# Side-chain replacements in a minibinder against ribose 5-phosphate isomerase B

A binder at this site had to accommodate aromatic and aliphatic side chains, exposed backbone groups and charges of both signs, spread over helices, strands and loops. The target was ribose 5-phosphate isomerase B from unclassified Elusimicrobiota, and the binder was a helical protein of 93 residues.

Target sequence: MIIAISSDHAGYKLKTQLVEILSKEYKIIDFGTFSEESCDYPYYAKKVAEAVQKGESDRGILLCSTGEGMCIVANKFKGIRAGVCFSDETARLLSEHNFANIICFPTRIKINNIEITAELLYKWTKIWLSTKNSDEERHKRRIEQIKLIEEENFK

Starting binder sequence: MSKGDYTLEDFIKEVEKFVKENPDLNNLDEKEFEKEFKKFMKKLLKKYGDKIKKVRDSLMSDEYAKLAKALYKLGLKQGKITLIMEVARKELN

This is the structural model for those sequences.
């Protein structure tokens, strides 16, 4: 499995730590950023979204302050289903219900007084990657509806 | 280059030399930069053959950070560092 990953400057430290852990199990393509200098997050989100869309990578991981901005950008790409993960439950449901091929992590916020650490992001990544897409018709139907929306909007 | 092994450290030194010898790299647009670096990579492939292709595995692991840090220290913009990594992975495939 090949995982594409990127972050803005806010996510840089945690991305680097997460890559160190994940590279023991997966091939990693890190598109940057490579420092804490302020940068424009859309460039880095675009690189990951393209890699997943073209099949150069199997999954994508995006890190920024809240996860929101990079998620917004990734979802501009046809065939990409990106979601923000902030709990064990959302890590599972993003795969099980939403068939997410890109996961977005917050890095500079506390969620229910929980510190966001590289170990926590690793745990959520493992839950997401190990959870199967649902076989239930309602979930499959909703994914097909997303694909139809894409075909109407991304001509 | 020395014996039988070509290492990530050897590759980093070559890329550092390329950056130092081309002081205007930060001013190139992405297409121009990619073209110049691809030309450089083809020269390295011609010089070292299959020995340099082993570096691709390092670029698809946490070891890429050594190259990224070296290029950042030389003042290369982050977008250019990303392009170097991308082109190197593709050319070394």

Every structure and every effect on binding described here came from computation, not from experiment. Each design was made from, and compared with, the best one so far, called the reference.

Initially, binder Met60 lay against the target's strands, while binder Tyr64, Ala68, Gln78 and Ile81 surrounded target Phe34 in a loop. Binder Thr82 met target Phe31 and Tyr43, and binder Glu86 paired with target Lys47.

## Glutamate in place of Gly79

Glutamate in place of Gly79, in helix 5, came out ahead in the prediction. Glycine had only grazed target Tyr43 and Tyr44, whereas glutamate packed against Tyr43 and made a backbone hydrogen bond to it. Binder Glu30 also gained a salt bridge to target Lys47. The added contact probably helped, and this design became the reference.

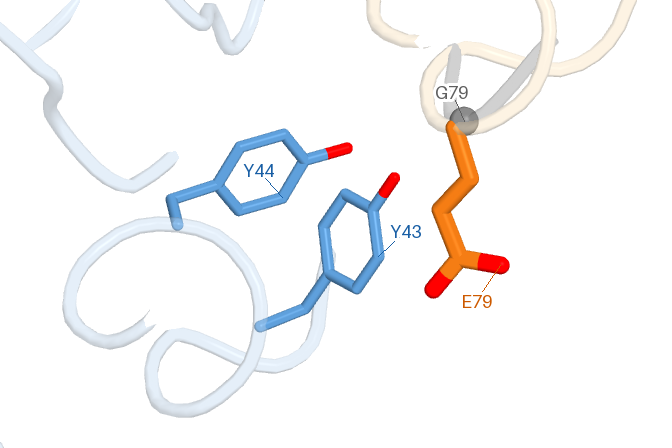
Glutamate (orange) in place of Gly79 (gray), with target Tyr43 and Tyr44 in blue. The close-ups each come from a single predicted structure, whose polar contacts are dashed; a bond that most other predictions lack is treated as absent in the text.

## Lysine in place of Gln78

Lysine in place of Gln78, in helix 5, ranked far lower. Glutamine had hydrogen-bonded to target Thr33 and the Phe34 backbone while resting against Phe34. The lysine design could not be placed reliably, perhaps because an amine cannot reproduce an amide's hydrogen-bonding pattern.

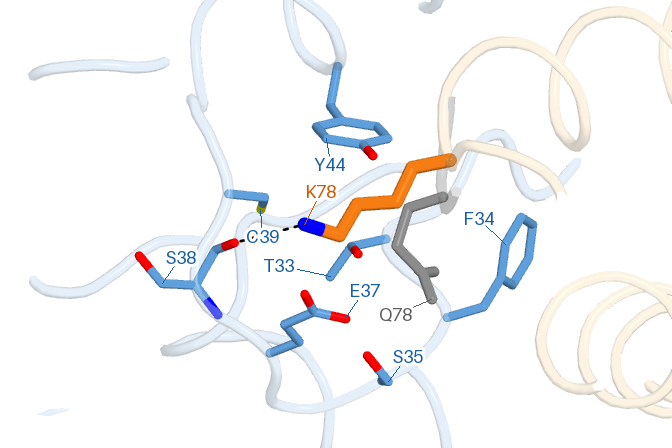
Lysine in place of Gln78, near target Thr33, Phe34 and Ser35.

## Aspartate in place of Met60

Aspartate in place of Met60, in helix 3, was expected to hurt binding. Methionine had covered target Ile2, Lys27 and Ile29 and formed a main-chain hydrogen bond with Ile28. Aspartate only brushed Lys27 and Ile28, and binder Gln78 lost its bond to target Thr33. A short, charged group seemed ill suited to this largely nonpolar patch.

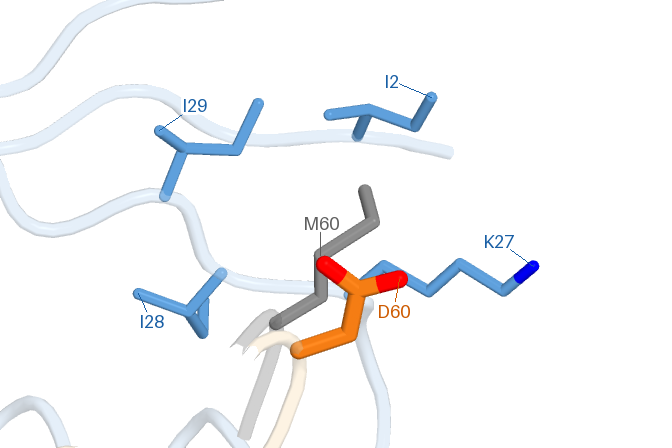
Aspartate in place of Met60, with target Ile2, Lys27, Ile28 and Ile29.

## Glycine in place of Glu30 and glutamate in place of Gln78

Glycine in place of Glu30, in helix 2, together with glutamate in place of Gln78, ranked lower. Glycine gave up the salt bridge to target Lys47. Glutamate kept the packing and backbone bond at target Phe34 but lost the bond to Thr33. Either replacement could have been responsible.

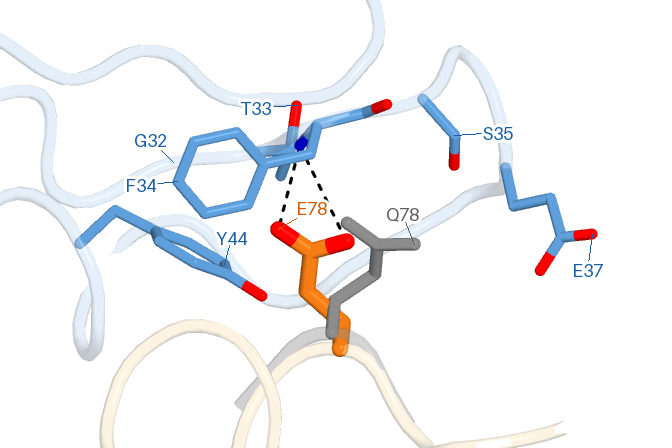
Glutamate in place of Gln78, beside target Thr33 and Phe34.

## Histidine in place of Gln78

Histidine in place of Gln78 was predicted to be strongly deleterious. No dependable binding arrangement emerged. Although histidine can donate and accept hydrogen bonds, its rigid ring may not have matched the target loop as the flexible glutamine had.

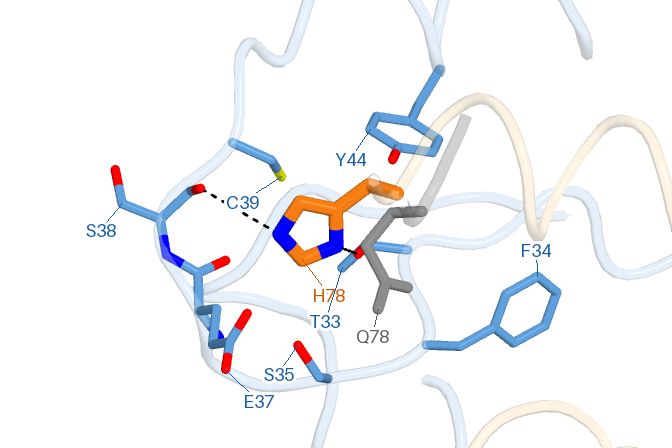
Histidine in place of Gln78, near target Thr33, Phe34 and Ser35.

## Alanine in place of Asp62 and valine in place of Arg89

With alanine in place of Asp62 and valine in place of Arg89, the design was expected to be a stronger binder. In helix 4, aspartate had held a negative charge near target Glu20, against which alanine simply packed. In helix 5, valine preserved arginine's contact with target Ile29, and binder Met85 gained contact with target Phe34. Relief of repulsion was a plausible cause, although neither replacement was tested alone. Both were carried into the new reference.

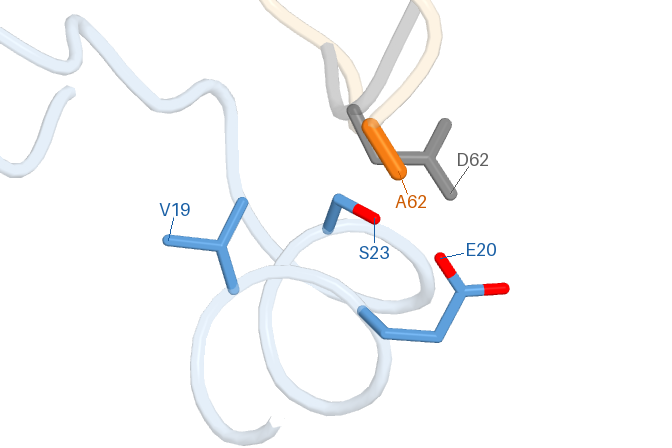
Alanine in place of Asp62, with target Val19, Glu20 and Ser23.

## Isoleucine in place of Met60 and histidine in place of Gln78

Isoleucine in place of Met60, combined with histidine in place of Gln78, came out far behind in the prediction. The complex was too uncertain to show what became of the strand and loop contacts. Histidine alone had fared similarly in an earlier design, so little could be inferred about isoleucine.

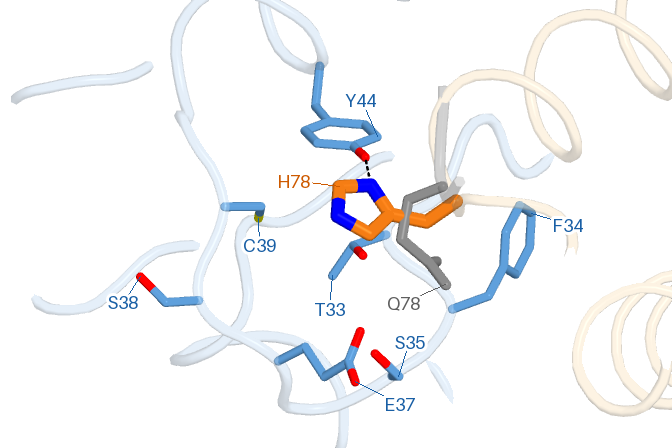
Histidine in place of Gln78, with target Thr33, Phe34 and Tyr44.

## Tyrosine in place of Met85

Tyrosine in place of Met85, in helix 5, ranked far below the reference. Methionine had leaned on target Phe34, and the tyrosine design found no reliable placement. A broad, stiff ring may not have fitted where a flexible chain had.

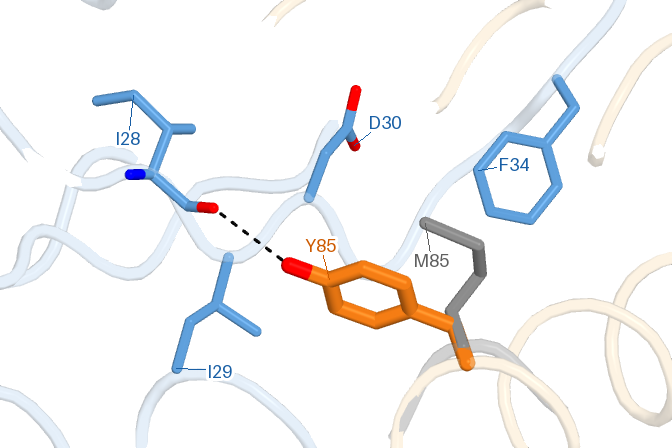
Tyrosine in place of Met85, near target Ile29, Asp30 and Phe34.

## Phenylalanine in place of Ala62

Phenylalanine in place of Ala62 was predicted to be roughly neutral. The ring retained contact with target Glu20 and extended to Thr16 and Val19 on the same helix. The position apparently tolerated bulk without rewarding it, and alanine stayed in the reference.

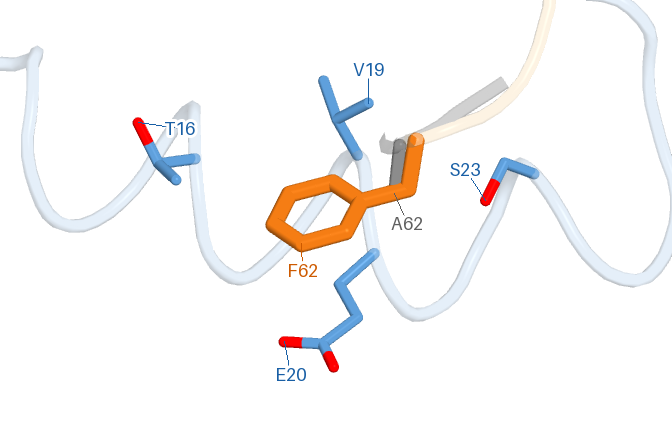
Phenylalanine in place of Ala62, with target Thr16, Val19 and Glu20.

## Phenylalanine in place of Ser61

Phenylalanine in place of Ser61, in a binder loop, was expected to hurt considerably. Serine had skimmed target Ser23 and Ile28, and the ring settled against Ser23. Binder Gln78 exchanged its Thr33 bond and Phe34 packing on the target for bonds to Ser35, while binder Thr82 lost contact with target Lys47. The ring may have shifted the binder, though these changes did not clearly explain so large a penalty.

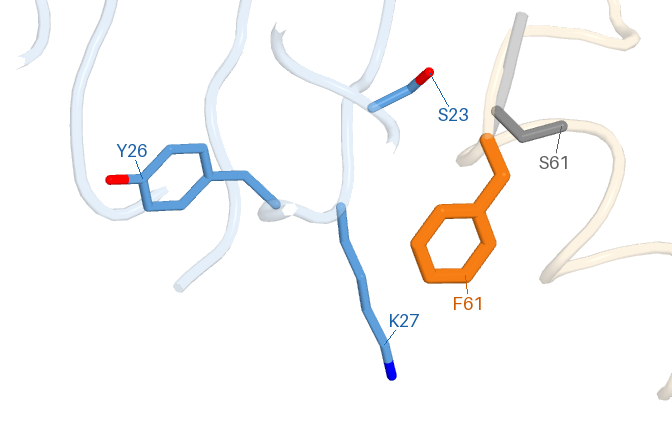
Phenylalanine in place of Ser61, near target Ser23, Tyr26 and Lys27.

## Tryptophan in place of Ile81

Tryptophan in place of Ile81, in helix 5, was expected to give a much weaker binder. Isoleucine had packed against target Phe34, but no trustworthy complex was obtained with tryptophan. The indole probably overfilled a space shared with several other binder side chains.

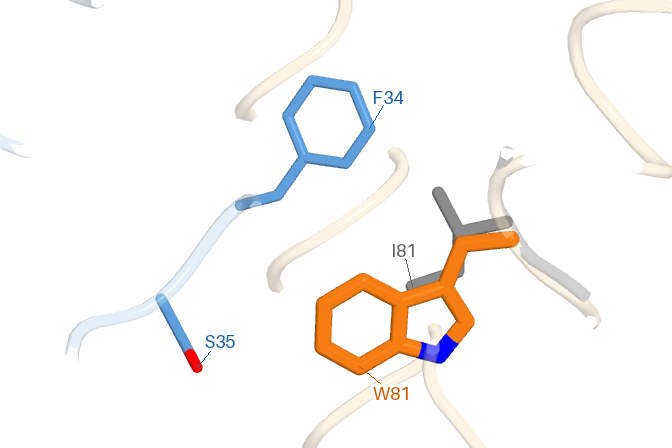
Tryptophan in place of Ile81, beside target Phe34 and Ser35.

## Phenylalanine in place of Thr82 and tyrosine in place of Leu83

Phenylalanine in place of Thr82 and tyrosine in place of Leu83, both in helix 5, together ranked far lower. Threonine had hydrogen-bonded to the target's Phe31 backbone and nestled against Phe31, Tyr43 and Lys47, while leucine scarcely reached the last two. The new design's placement was unresolved. Loss of the hydroxyl or crowding by either ring could have contributed.

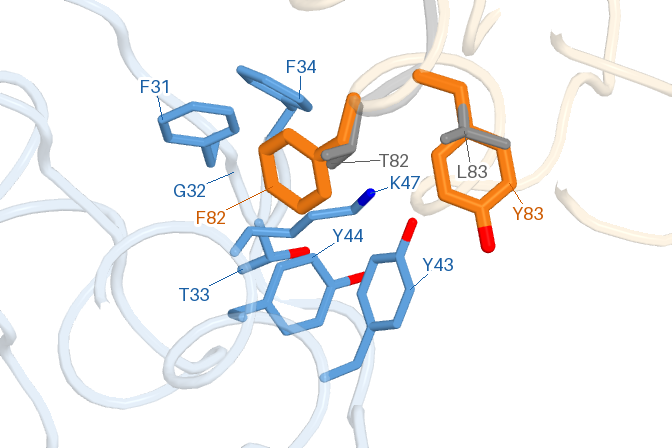
Phenylalanine in place of Thr82 and tyrosine in place of Leu83, overlaid on the reference pose near target Phe31, Tyr43 and Lys47.

## Phenylalanine in place of Gln78

Phenylalanine in place of Gln78 fell far behind in the prediction. The binder had no well-defined position on the target. A phenyl ring cannot replace the amide's hydrogen bonds to the target loop, which probably outweighed any attraction to target Phe34.

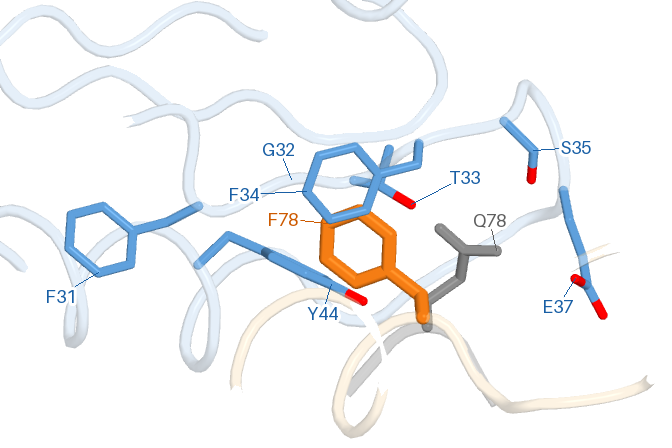
Phenylalanine in place of Gln78, overlaid on the reference pose near target Thr33 and Phe34.

## Valine in place of Gln78

Valine in place of Gln78 was predicted to be highly deleterious. It made only glancing contact with target Thr33, Phe34, Ser35 and Tyr44, without glutamine's hydrogen bonds. Binder Tyr64 and Met85 also lost their packing against target Val19 and Phe34, respectively. Avoiding bulk was apparently not enough at a position that needed reach and polarity.

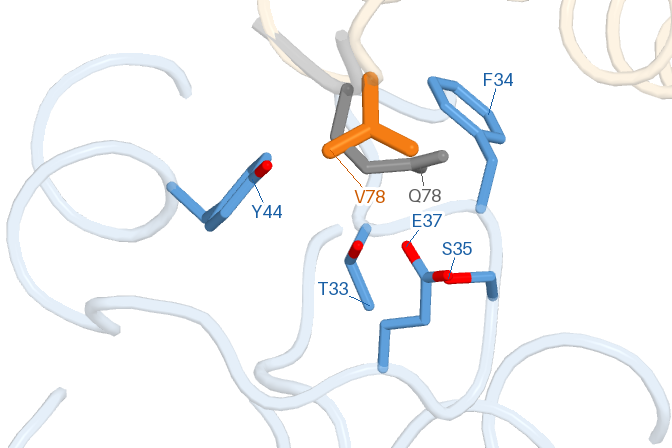
Valine in place of Gln78, with target Thr33, Phe34, Ser35 and Tyr44.

## Arginine in place of Glu79

Arginine in place of Glu79 ranked much lower. Glutamate had rested on target Tyr43, whereas the arginine design yielded no credible arrangement. A long, positive side chain may have been unwelcome near target Lys46 and Lys47.

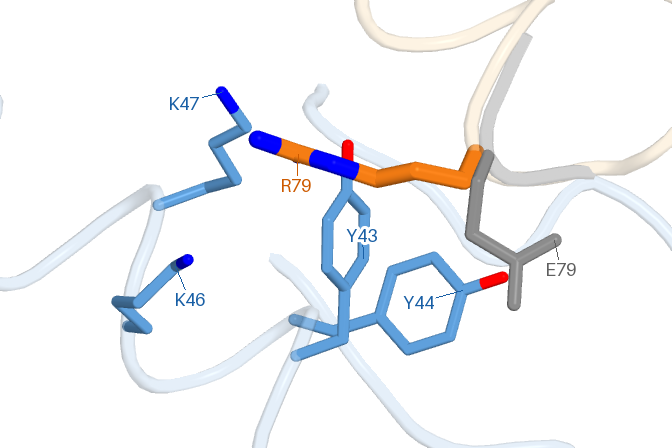
Arginine in place of Glu79, overlaid on the reference pose near target Tyr43, Lys46 and Lys47.

## Tryptophan in place of Met60

Tryptophan in place of Met60 was expected to make a weaker binder. The indole lay against target Ile2, Lys27 and Ile28 but lacked methionine's Ile29 contact and main-chain bond to Ile28. Binder Gln78 also rearranged its contacts toward target Ser35. As with aspartate, losing the backbone pairing may have mattered.

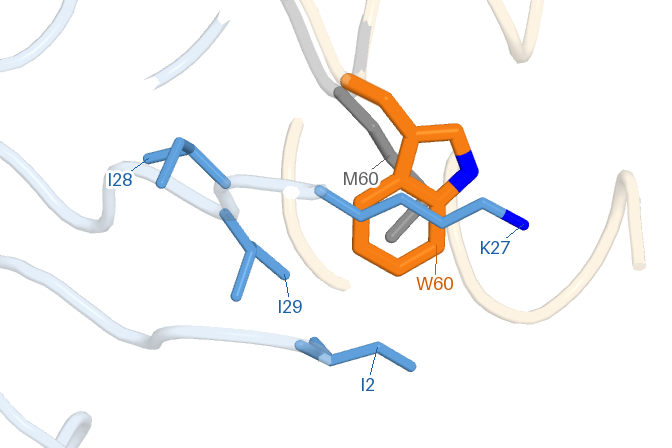
Tryptophan in place of Met60, with target Ile2, Lys27, Ile28 and Ile29.

## Isoleucine in place of Ala68 and tyrosine in place of Gln78

Isoleucine in place of Ala68, in helix 4, with tyrosine in place of Gln78, came out far behind in the prediction. Both original residues had touched target Phe34, and the new complex could not be modelled with confidence. Other rings at position 78 suggested that tyrosine could account for this, leaving isoleucine's effect unknown.

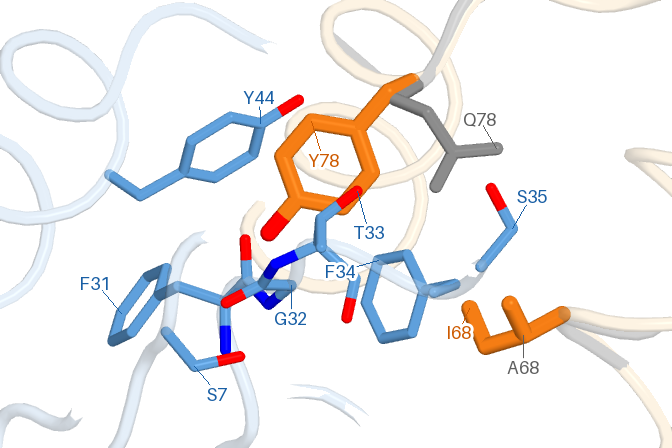
Isoleucine in place of Ala68 and tyrosine in place of Gln78, overlaid on the reference pose around target Phe34.

## Serine in place of Tyr64

Serine in place of Tyr64, in helix 4, ranked far higher and was kept. Tyrosine had contacted target Val19, Asp30 and Phe34 and hydrogen-bonded to Asp30, which serine hardly reached. Elsewhere, binder Glu30 gained a salt bridge to target Lys46, and binder Ala62 a backbone hydrogen bond to target Ser23. Binder Gln78 gained a bond to the target's Ser35 backbone but lost its Thr33 bond and Phe34 packing, and binder Val89 left target Ile29. The local losses did not explain the improvement; removing the ring may have let the binder settle more favorably.

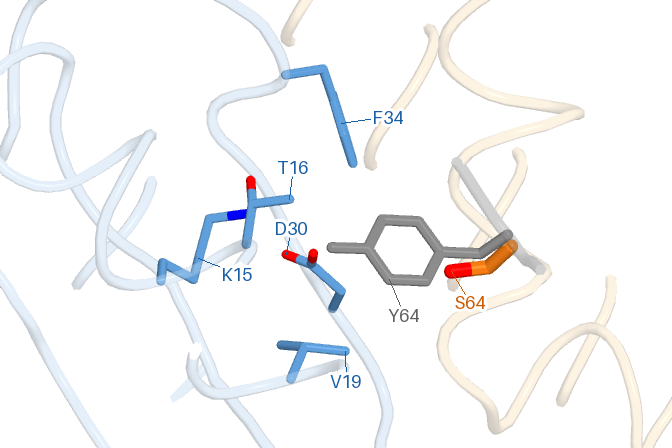
Serine in place of Tyr64, with target Val19, Asp30 and Phe34.

## The final design and what the predictions favored

The best design overall ranked far above the start. It carried alanine in place of Asp62, serine in place of Tyr64, glutamate in place of Gly79 and valine in place of Arg89. Its interface was predicted with confidence, although binder Arg56 remained near the like charge of target Lys27, as did binder Glu86 near target Glu50 and Glu56.

Final binder sequence: MSKGDYTLEDFIKEVEKFVKENPDLNNLDEKEFEKEFKKFMKKLLKKYGDKIKKVRDSLMSAESAKLAKALYKLGLKQEKITLIMEVAVKELN

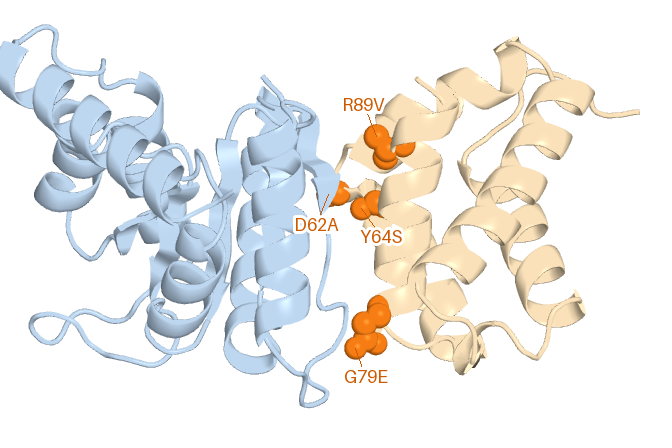
The final complex, with the target in pale blue, the binder in pale orange and side chains that differ from the start as orange spheres.

The predictions favored glutamine at binder position 78, hydrogen-bonded to the backbone of target Phe34 and Ser35; every design that replaced it ranked lower. Binder Ala68, Ile81 and Met85 supplied nonaromatic packing around target Phe34, and binder Thr82 offered a small polar group to the target's Phe31 backbone. On the target's strands, flexible methionine at binder position 60 was preferred to aspartate or tryptophan. Small serine was favored over tyrosine at position 64, while position 62 accepted uncharged residues, small or large.

Around this core, the favored design paired binder Glu30 with target Lys46 and Lys47, binder Glu86 with target Lys47, and binder Lys90 with target Glu56. Binder Glu79 rested on target Tyr43. The predictions argued against arginine at binder position 79, aromatic bulk at 61, 78, 81 and 85, and, less certainly, an acid at 62 or rings at 82 and 83.